The target is the Gp37 protein of Fusobacterium, with this sequence: MITELGNELKKIIEELTASDILPVYTEDDDEATERAPKVFHGFLAPEDAETLIPAICIRTILSKNSLEERRLLTKITIAIFNKDSMEGYEILYSMLEKIMNYIIEKGIIGEKFEVLPEAEWQIPEEQLYPYWIGEIRFSILMAKKYRTDLTNWLNGEEEK

The starting design is a 64-residue minibinder: MTPEELDKELEKIALQIIEYGLQGNTPEGKEKAKKAIEKIKKLSKEYPFETKEQRSILEFLLKI

Co-folded model of the target and the binder:
């Protein structure tokens, strides 16, 4: 369930951001490179030799259960690198807005994950220059399976 | 340390903090982030953080 949601969101966001070619931190400025953000869900160990940023991380951070439904609080974190502070902020705002609006407009993900409309993004007042970080929060609603065993028990009571 | 060397060191340490944050709240990641934060605080006591960018890093750390 949560892994399935993460996989679906990863696919959607990879497609949406494939054309966002962003700077990668390098120790040697002469070797500067660019790429689309690396999108992942859950925990990803930084095992490769490449810098993880630019990155988009998808996490479900809270599951709430009730009798009729399950709600999943989901967080998308965007982290980018840019030594131009004005450009860094402008790209971060653009990406936060684009991703949040697309997810809300899509409404249903993977045929069973309903996106609730109360979504928000935020950034801290201060950033870790030259890195720019923001986060989107939204909730996923899933219908719970009805208690068919209780229904069958009540119906079977009349046999005996 | 030269001002240019300080800027490069801060860029590396800031990267470590962000990468550990992206790894979630593991005990190992939290400890590495803590050590990276302490490195910046030590540098700020030894060298002046005079640029807007350098001061922004310190302000960020005060809020976490």
């Amino acid at each position: 369930m949560i892994t399935e949601l993460g996989n679906e969101l990863k696919k959607i966001i990879e497609e949406l951001t494939a054309s966002d070619i962003l700077p990668v931190y390098t120790e040697d400025d002469d070797e500067a490179t660019e790429r689309a953000p690396k999108v992942f869900h859950g925990f990803l160990a930084p095992e490769d030799a490449e810098t993880l940023i630019p990155a988009i991380c998808i996490r479900t951070i809270l599951s709430k259960n009730s009798l009729e439904e399950r709600r999943l609080l989901t967080k998308i974190t965007i982290a980018i690198f840019n030594k131009d502070s004005m450009e860094g902020y402008e790209i971060l705002y653009s990406m936060l807005e684009k991703i949040m609006n697309y997810i809300i407009e899509k409404g249903i993900i993977g045929e069973k994950f309903e996106v609730l409309p109360e979504a928000e993004w935020q950034i801290p007042e201060e950033q870790l220059y030259p890195y720019w970080i923001g986060e989107i929060r939204f909730s996923i609603l899933m219908a719970k399976k009805y208690r068919t065993d209780l229904t069958n028990w009540l119906n079977g009571e009349e046999e005996k | 340390m030269t001002p240019e060397e300080l800027d490069k060191e801060l860029e590396k340490i800031a990267l470590q903090i962000i990468e550990y944050g992206l790894q979630g709240n593991t005990p190992e990641g939290k400890e590495k982030a803590k050590k990276a934060i302490e490195k910046i605080k030590k540098l700020s006591k030894e060298y002046p953080f005079e640029t807007k960018e350098q001061r922004s890093i310190l302000e960020f750390l005060l809020k976490i």

The site combines strands and loops. Binder helix 1 lays Ala14, Leu15, Ile17 and Ile18 against a largely hydrophobic patch of target residues Tyr25, Ile53, Leu128, Tyr131 and Ile133. At one end, binder Lys8, Glu11 and Lys12 form salt bridges with target Asp29, Lys83 and Glu27, respectively. At the other, binder Leu22 meets target Leu52, Thr77 and Ala79. Binder helix 3 covers the target loop from Glu126 to Tyr129.

All structures and outcomes here come from computation, not from experiment. Each mutant makes its swaps in the incumbent, the best binder so far, and is compared with it.

Does Ile18Val+Glu53Thr retain, exceed or fall short of the incumbent's predicted binding? It roughly retains it, and the starting design stays. Valine, a carbon shorter than isoleucine, still touches target Ile53, Tyr131 and Ile133 but no longer reaches Leu128. On helix 3, Thr53 keeps the contact with target Tyr129, and binder Ser56 joins it. The patch seems to tolerate this small trim.

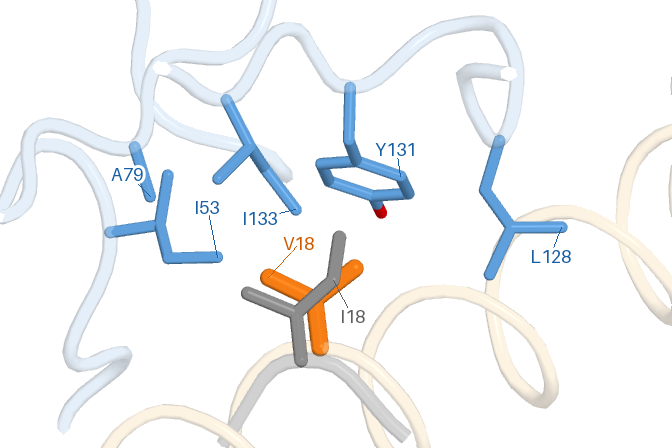
Ile18Val, with the old side chain gray, the new one orange, and target Ile53, Leu128, Tyr131 and Ile133 blue. Dashes in these pictures mark polar contacts in a single prediction; a bond that most other predictions lack is treated as absent in the text.

Does predicted binding get worse or better with Gln23Thr+Glu53Leu? Worse, most likely. In the incumbent, Gln23 rests on target Pro46 and binder Glu53 on target Tyr129. The shorter, branched threonine may not reach the proline, but the mutant cannot be placed reliably on the target, so the cause stays open.

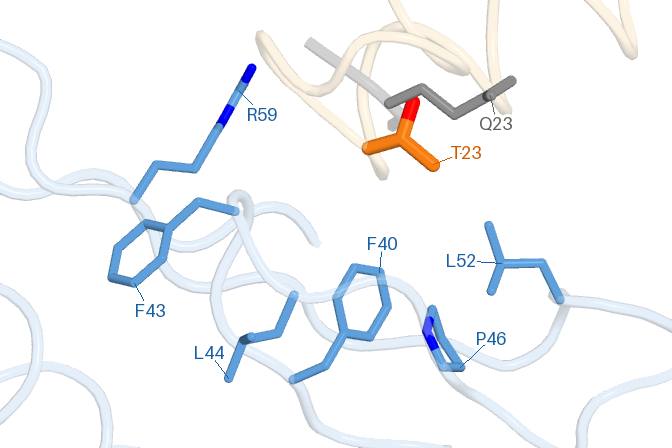
Gln23Thr beside target Phe43, Leu44 and Pro46.

How does modelled binding shift, if at all, with Ile18Trp+Gln23Trp? It shifts sharply downward. Binder Ile18 sits among target Ile53, Leu128, Tyr131 and Ile133, while binder Gln23 lies against the target's Pro46 loop. No dependable complex emerges with the tryptophans. Their large rings plausibly crowd helix 1 off the surface, though either could be responsible.

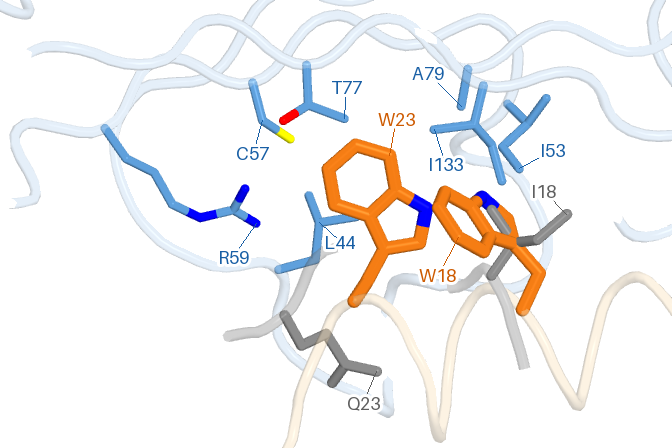
Ile18Trp+Gln23Trp with target Leu44, Ile53, Arg59 and Ile133.

Does Leu15Val+Leu22Glu represent an improvement in predicted binding? No, a large regression. Binder Leu15 originally touches target Tyr25, Ile53 and Tyr131, and binder Leu22 nestles against target Leu52, Thr77 and Ala79. The new contacts are uncertain. Burying a carboxylate in mostly nonpolar surroundings is probably costly, and valine also suits a helix less well than leucine.

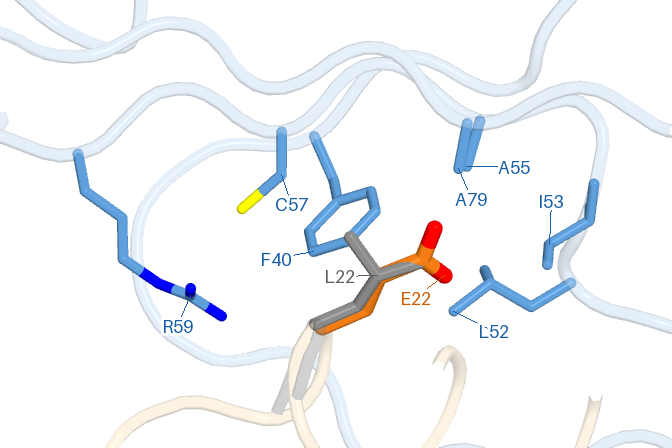
Leu22Glu laid onto the incumbent's pose, near target Leu52, Arg59 and Ala79.

How would computed binding shift if the binder took on Ala14Gln+Leu22Ala? It would likely weaken a great deal. The small Ala14 fits against target Leu128 and Tyr131, where glutamine may lack room. Alanine at 22 removes most of the side chain that meets target Leu52, Thr77 and Ala79. Without a trustworthy model of this mutant, crowding and lost packing both remain possible.

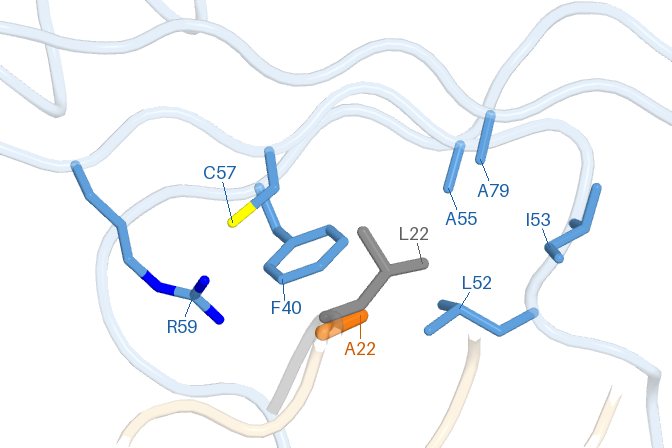
Leu22Ala superimposed on the incumbent's pose, with target Leu52, Cys57 and Ala79.

If we introduce Glu11Lys+Glu59Trp, should we expect the binder to improve? No, expect a steep decline. Binder Glu11 pairs with target Lys83 and lies against target Tyr25 and Pro130, whereas Glu59 on binder helix 3 only grazes target Glu126. The mutant's placement is unresolved, but a lysine at 11 cannot keep the salt bridge and may repel its former partner.

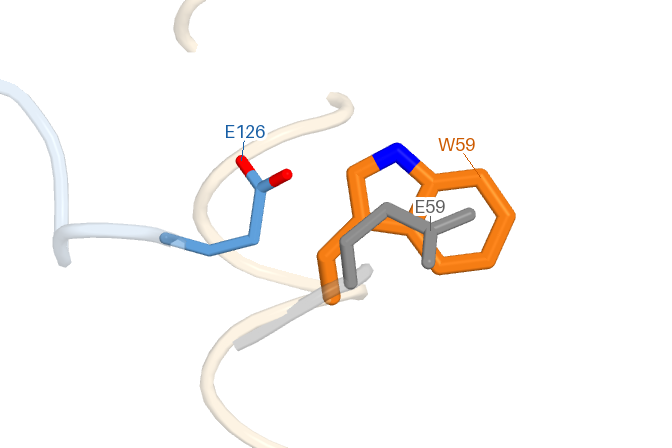
Glu59Trp laid onto the incumbent's pose, next to target Glu126.

Does Glu11Phe+Glu59Tyr match, exceed or fall short of the incumbent in modelled binding? It falls short. Phe11 presses against target Tyr25, Lys83, Tyr129 and Pro130 and keeps the backbone hydrogen bond to target Tyr131, while binder Tyr59 settles on target Glu126. However, the salt bridge at 11 is gone, as are binder Lys8's bridge to target Asp29 and binder Gln23's contact with target Pro46. Added aromatic packing apparently does not repay these losses.

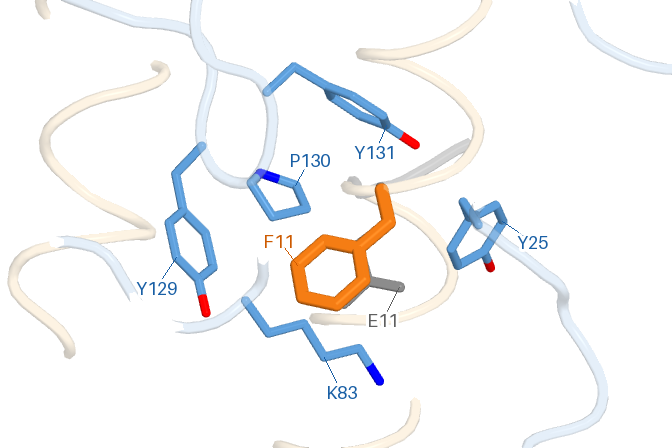
Glu11Phe among target Tyr25, Lys83, Pro130 and Tyr131.

Is binding predicted to get worse or better with Leu15Tyr+Ser56His? Most likely worse. Binder Leu15 faces target Tyr25, Ile53 and Tyr131, and binder Ser56 just brushes target Glu126 and Gln127. Both swaps put rings where space may be limited, although there is no reliable structure to confirm a clash.

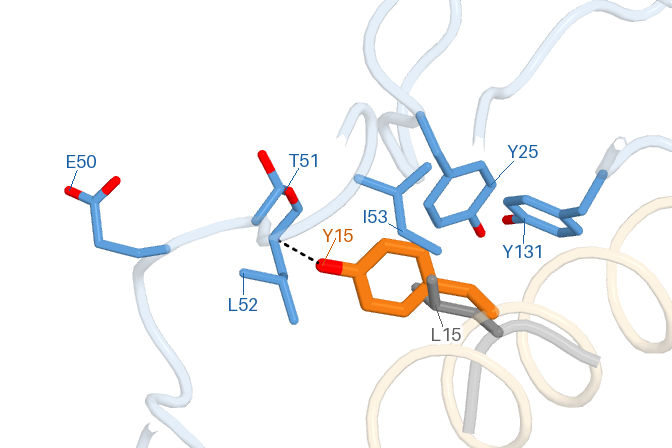
Leu15Tyr with target Tyr25, Ile53 and Tyr131.

Which way, if any, does predicted binding shift with Gln23Ser+Lys63Asn? It shifts far downward. Serine shortens the side chain that reaches target Pro46, and asparagine removes a positive charge on helix 3 that skims target Glu125 and Glu126. Some attraction to that acidic pair may be lost, but these light contacts do not explain so large a drop, and the mutant has no clear bound arrangement.

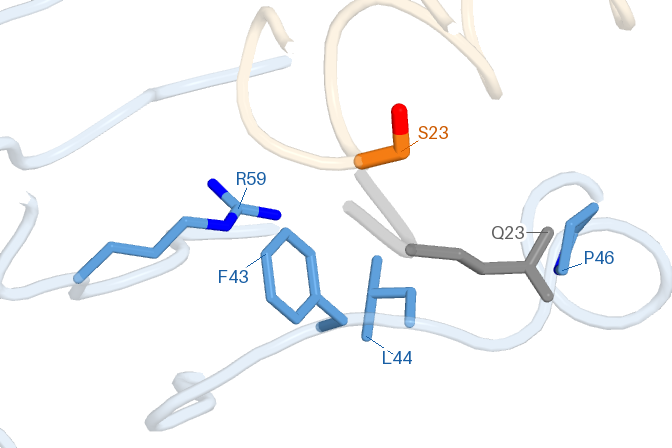
Gln23Ser near target Phe43, Leu44, Pro46 and Arg59.

Is Leu22Lys+Glu53Ile an improvement in computed binding? No, it is a severe regression, with no convincing placement on the target. Lysine brings a charge to the leucine's nonpolar seat, close to the positive target Arg59, which plausibly disfavors it. Isoleucine replaces the glutamate lying on target Tyr129 and may add to the cost.

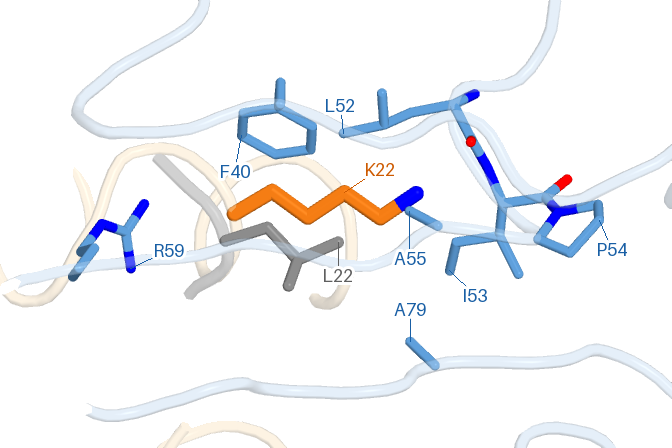
Leu22Lys overlaid on the incumbent's pose, near target Leu52, Arg59 and Ala79.

How would modelled binding respond if the binder took on Glu53Val+Lys63Tyr? It would likely weaken. Both swaps lie on helix 3, at positions that contact target Tyr129 and lightly touch target Glu125 and Glu126, respectively. The new contacts cannot be read with confidence. Valine's poor fit to helices and the loss of a positive charge beside acidic residues are both possible causes.

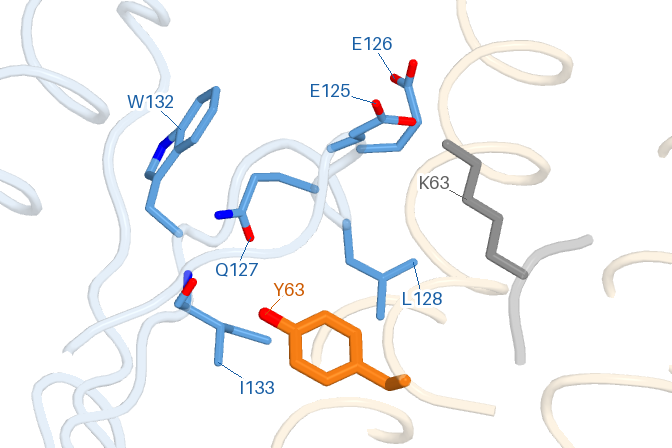
Lys63Tyr laid onto the incumbent's pose, by target Glu125, Glu126 and Gln127.

With Leu15Gly+Lys52Glu, should we expect the binder to improve? Yes, a large improvement is expected, and this mutant becomes the incumbent. Where Leu15 leans on target Tyr25, Ile53 and Tyr131, glycine scarcely touches the latter two. Binder Glu11 gains packing against target Lys83, and binder Glu19 against target Ile53. Meanwhile binder Lys8 loses its hydrogen bond to the target Glu27 backbone, and binder Gln23 leaves target Pro46.

Glycine usually destabilizes a helix, but here removing a side chain may let helix 1 seat more comfortably. Binder position 52 has no steady target contact before or after, which makes glycine the likelier cause, though the charge reversal could also contribute.

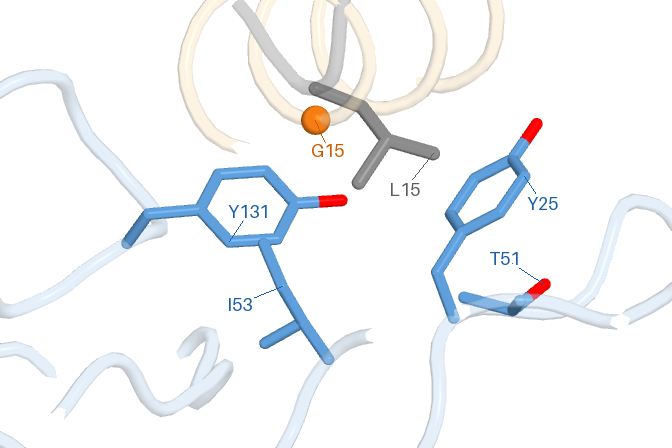
Leu15Gly facing target Tyr25, Thr51, Ile53 and Tyr131.

Does Lys12Met+Leu22Glu retain, exceed or fall short of the new incumbent's predicted binding? It falls far short. Binder Lys12 lies along target Tyr25 and forms a salt bridge with target Glu27, which methionine cannot make. Glutamate at 22 again brings charge to the spot between target Leu52, Thr77 and Ala79. Either change could explain why no credible complex appears.

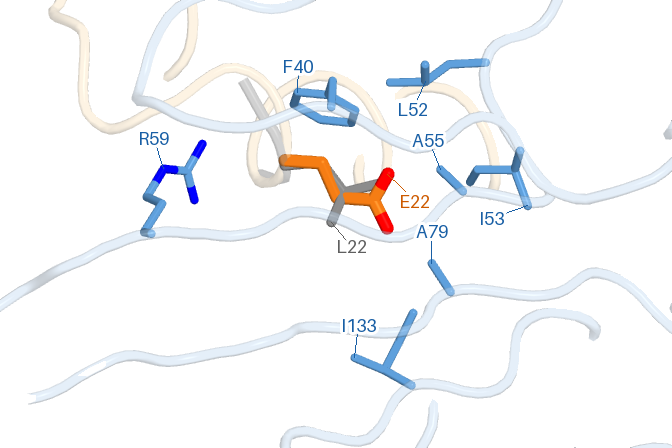
Leu22Glu superimposed on the incumbent's pose, with target Leu52, Arg59 and Ala79.

Does computed binding get worse or better with Glu19Arg+Glu53Arg? Worse, most likely. Arg19 still touches target Leu52 and Ile53 and adds Glu50, but loses the glutamate's hydrogen bond to the target Leu52 backbone. Binder Arg53 adds a hydrogen bond to its contact with target Tyr129. Elsewhere, binder Glu11 loses packing with target Lys83, and binder Leu22 with target Leu52 and Ala79. The long arginines may gain local contacts at the expense of the overall fit.

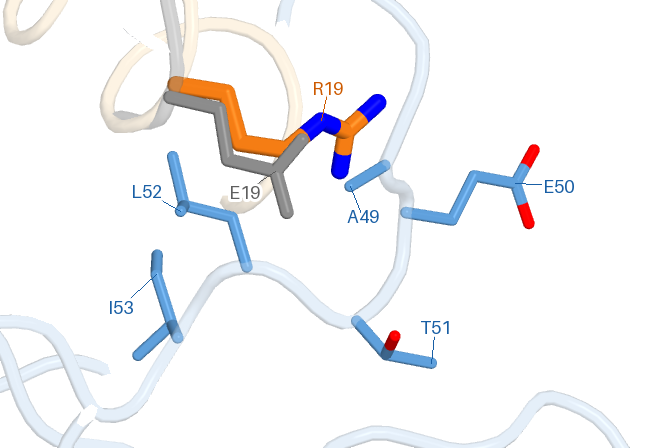
Glu19Arg beside target Glu50, Leu52 and Ile53.

How does predicted binding shift, if at all, with Lys8Glu+Leu22Tyr? It shifts steeply downward. Binder Lys8 engages the target loop from Tyr25 to Asp29 through hydrogen bonds and a salt bridge, and glutamate would probably be repelled by that acidic stretch. Tyrosine may also be too large for the leucine's place against target Thr77 and Ala79. The mutant's model is too uncertain to separate these ideas.

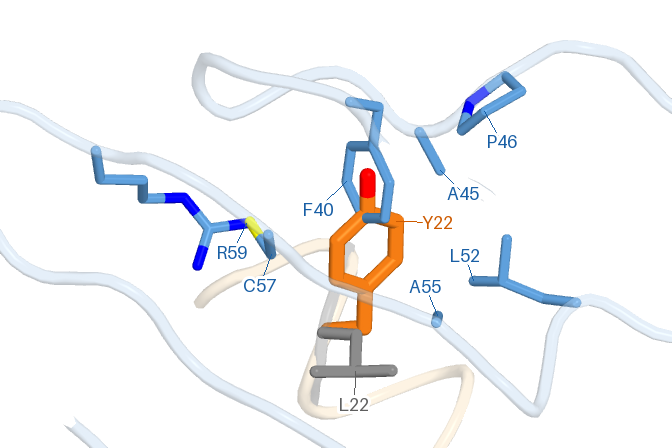
Leu22Tyr overlaid on the incumbent's pose, near target Phe40, Leu52 and Arg59.

Does Gly15Ile+Gly24Trp represent an improvement in modelled binding? No, a major regression. Binder Gly15 lies just within reach of target Ile53 and Tyr131, and Gly24, in a binder loop, skims target Phe43 and Arg59. No reliable bound structure results. Isoleucine restores bulk beneath helix 1, while tryptophan may strain a turn that relies on glycine's flexibility.

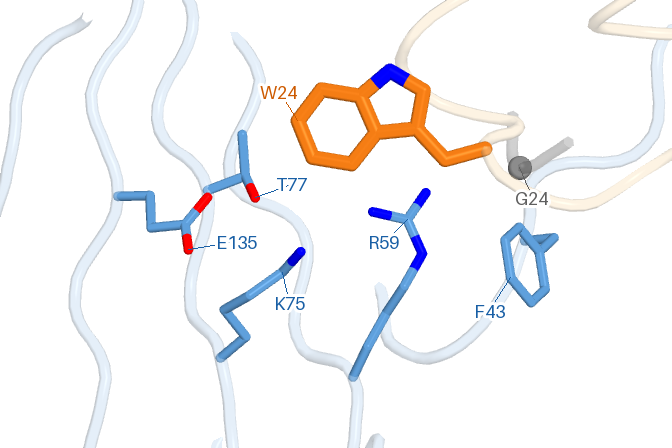
Gly24Trp with target Phe43, Arg59 and Thr77.

How would predicted binding shift if the binder took on Lys12Arg+Gln23Ser? It would probably stay about level, so the incumbent remains. Arg12 keeps the contact with target Tyr25 but not the salt bridge to Glu27. Position 23 trades packing against target Ala45 for a faint touch on Phe43 and Leu44. Binder Leu22 leaves target Leu52 and Ala79 for target Leu44, gaining packing and a hydrogen bond between backbones. The gains and losses appear to cancel.

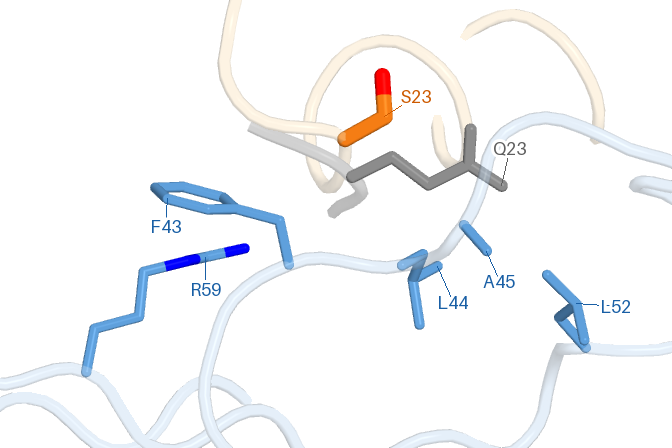
Gln23Ser beside target Phe43, Leu44 and Ala45.

If we introduce Glu19Val+Gln23Ser, should we expect the binder to improve? Yes, improvement is expected, and both swaps pass into the incumbent. Val19 gives up the hydrogen bond to the target Leu52 backbone but stays against target Leu52 and Ile53, hydrophobic neighbors that plausibly suit it better than a charge. Binder Ser23 meets target Pro46 in place of Ala45.

Binder Lys12 and Gln16 now reach target Glu50, the latter by a hydrogen bond, and binder Tyr20 rests on target Pro46, while binder Leu22 parts from target Leu52 and Ala79. Ser23 brings no gain in its earlier pairings, which points toward valine or the combination.

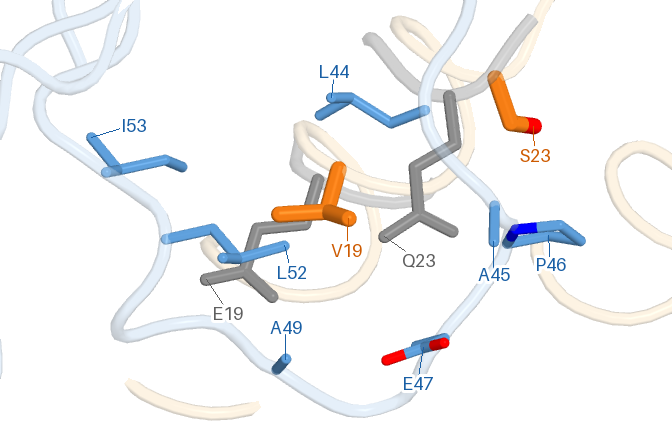
Glu19Val+Gln23Ser with target Ala45, Pro46, Leu52 and Ile53.

Does Gly15Leu+Val19Glu retain, exceed or fall short of this incumbent's computed binding? It falls short by a wide margin. The restored Leu15 again meets target Tyr25, Ile53 and Tyr131, but binder Glu19 touches target Ala49 instead of Leu52 and Ile53. Binder Lys8 and Lys12 lose their hold on target Tyr25, and binder Glu11 its packing with target Lys83. Gains elsewhere, such as a hydrogen bond from binder Ser56 to the target Gln127 backbone, do not compensate. Leucine may be wedging helix 1 out of position. Binder Glu52 and Ser23 are still present, so they alone do not sustain the advantage.

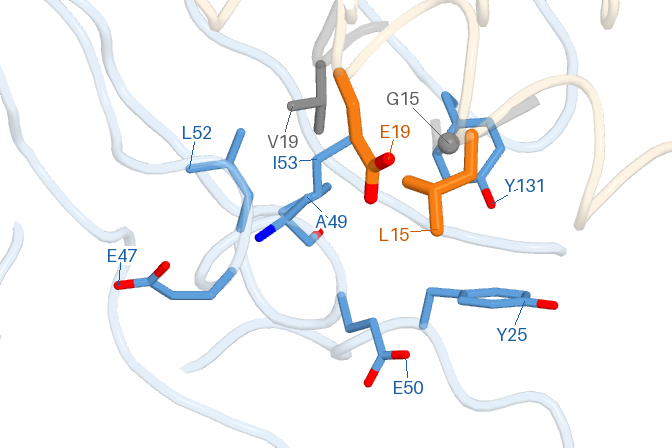
Gly15Leu+Val19Glu among target Tyr25, Ala49, Leu52, Ile53 and Tyr131.

The best design overall carries Leu15Gly+Glu19Val+Gln23Ser+Lys52Glu and is predicted to bind far better than the start, with a confidently modelled interface: MTPEELDKELEKIAGQIIVYGLSGNTPEGKEKAKKAIEKIKKLSKEYPFETEEQRSILEFLLKI

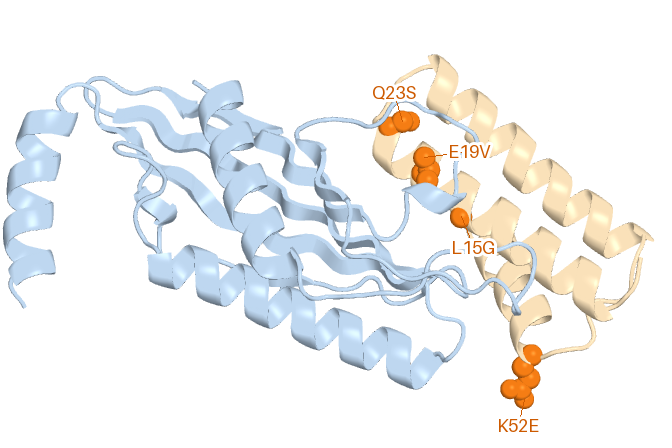
The final complex, with the target pale blue, the binder pale orange and the side chains that differ from the start as orange spheres.

What does this target want from a binder? The predictions favor a helix with compact nonpolar side chains facing target Leu52, Ile53, Leu128, Tyr131 and Ile133. On the binder, that means alanine at 14, glycine at 15, isoleucine or valine at 18, and valine rather than a charged residue at 19. Leucine is favored at 22, where it ends up against target Leu44, Cys57 and Thr77. Every mutant with a charged, smaller or aromatic residue there fares far worse. Since all swaps come in pairs, these preferences are inferences.

Around that core, the predictions favor complementary charges: binder Lys8 and Lys12 for target Asp29 and Glu27, binder Glu11 for target Lys83, and binder Lys63 for target Glu126. In the final model, binder Gln16, Tyr20 and Ser23 engage the target from Pro46 to Glu50, while binder Glu53, Ile57 and Phe60 cover the target loop around Leu128 and Tyr129. The changes to avoid are removing or reversing the paired charges, replacing binder Leu22, and adding bulk at binder positions 14, 15 or 18, where leaving room seems to matter more than adding contact.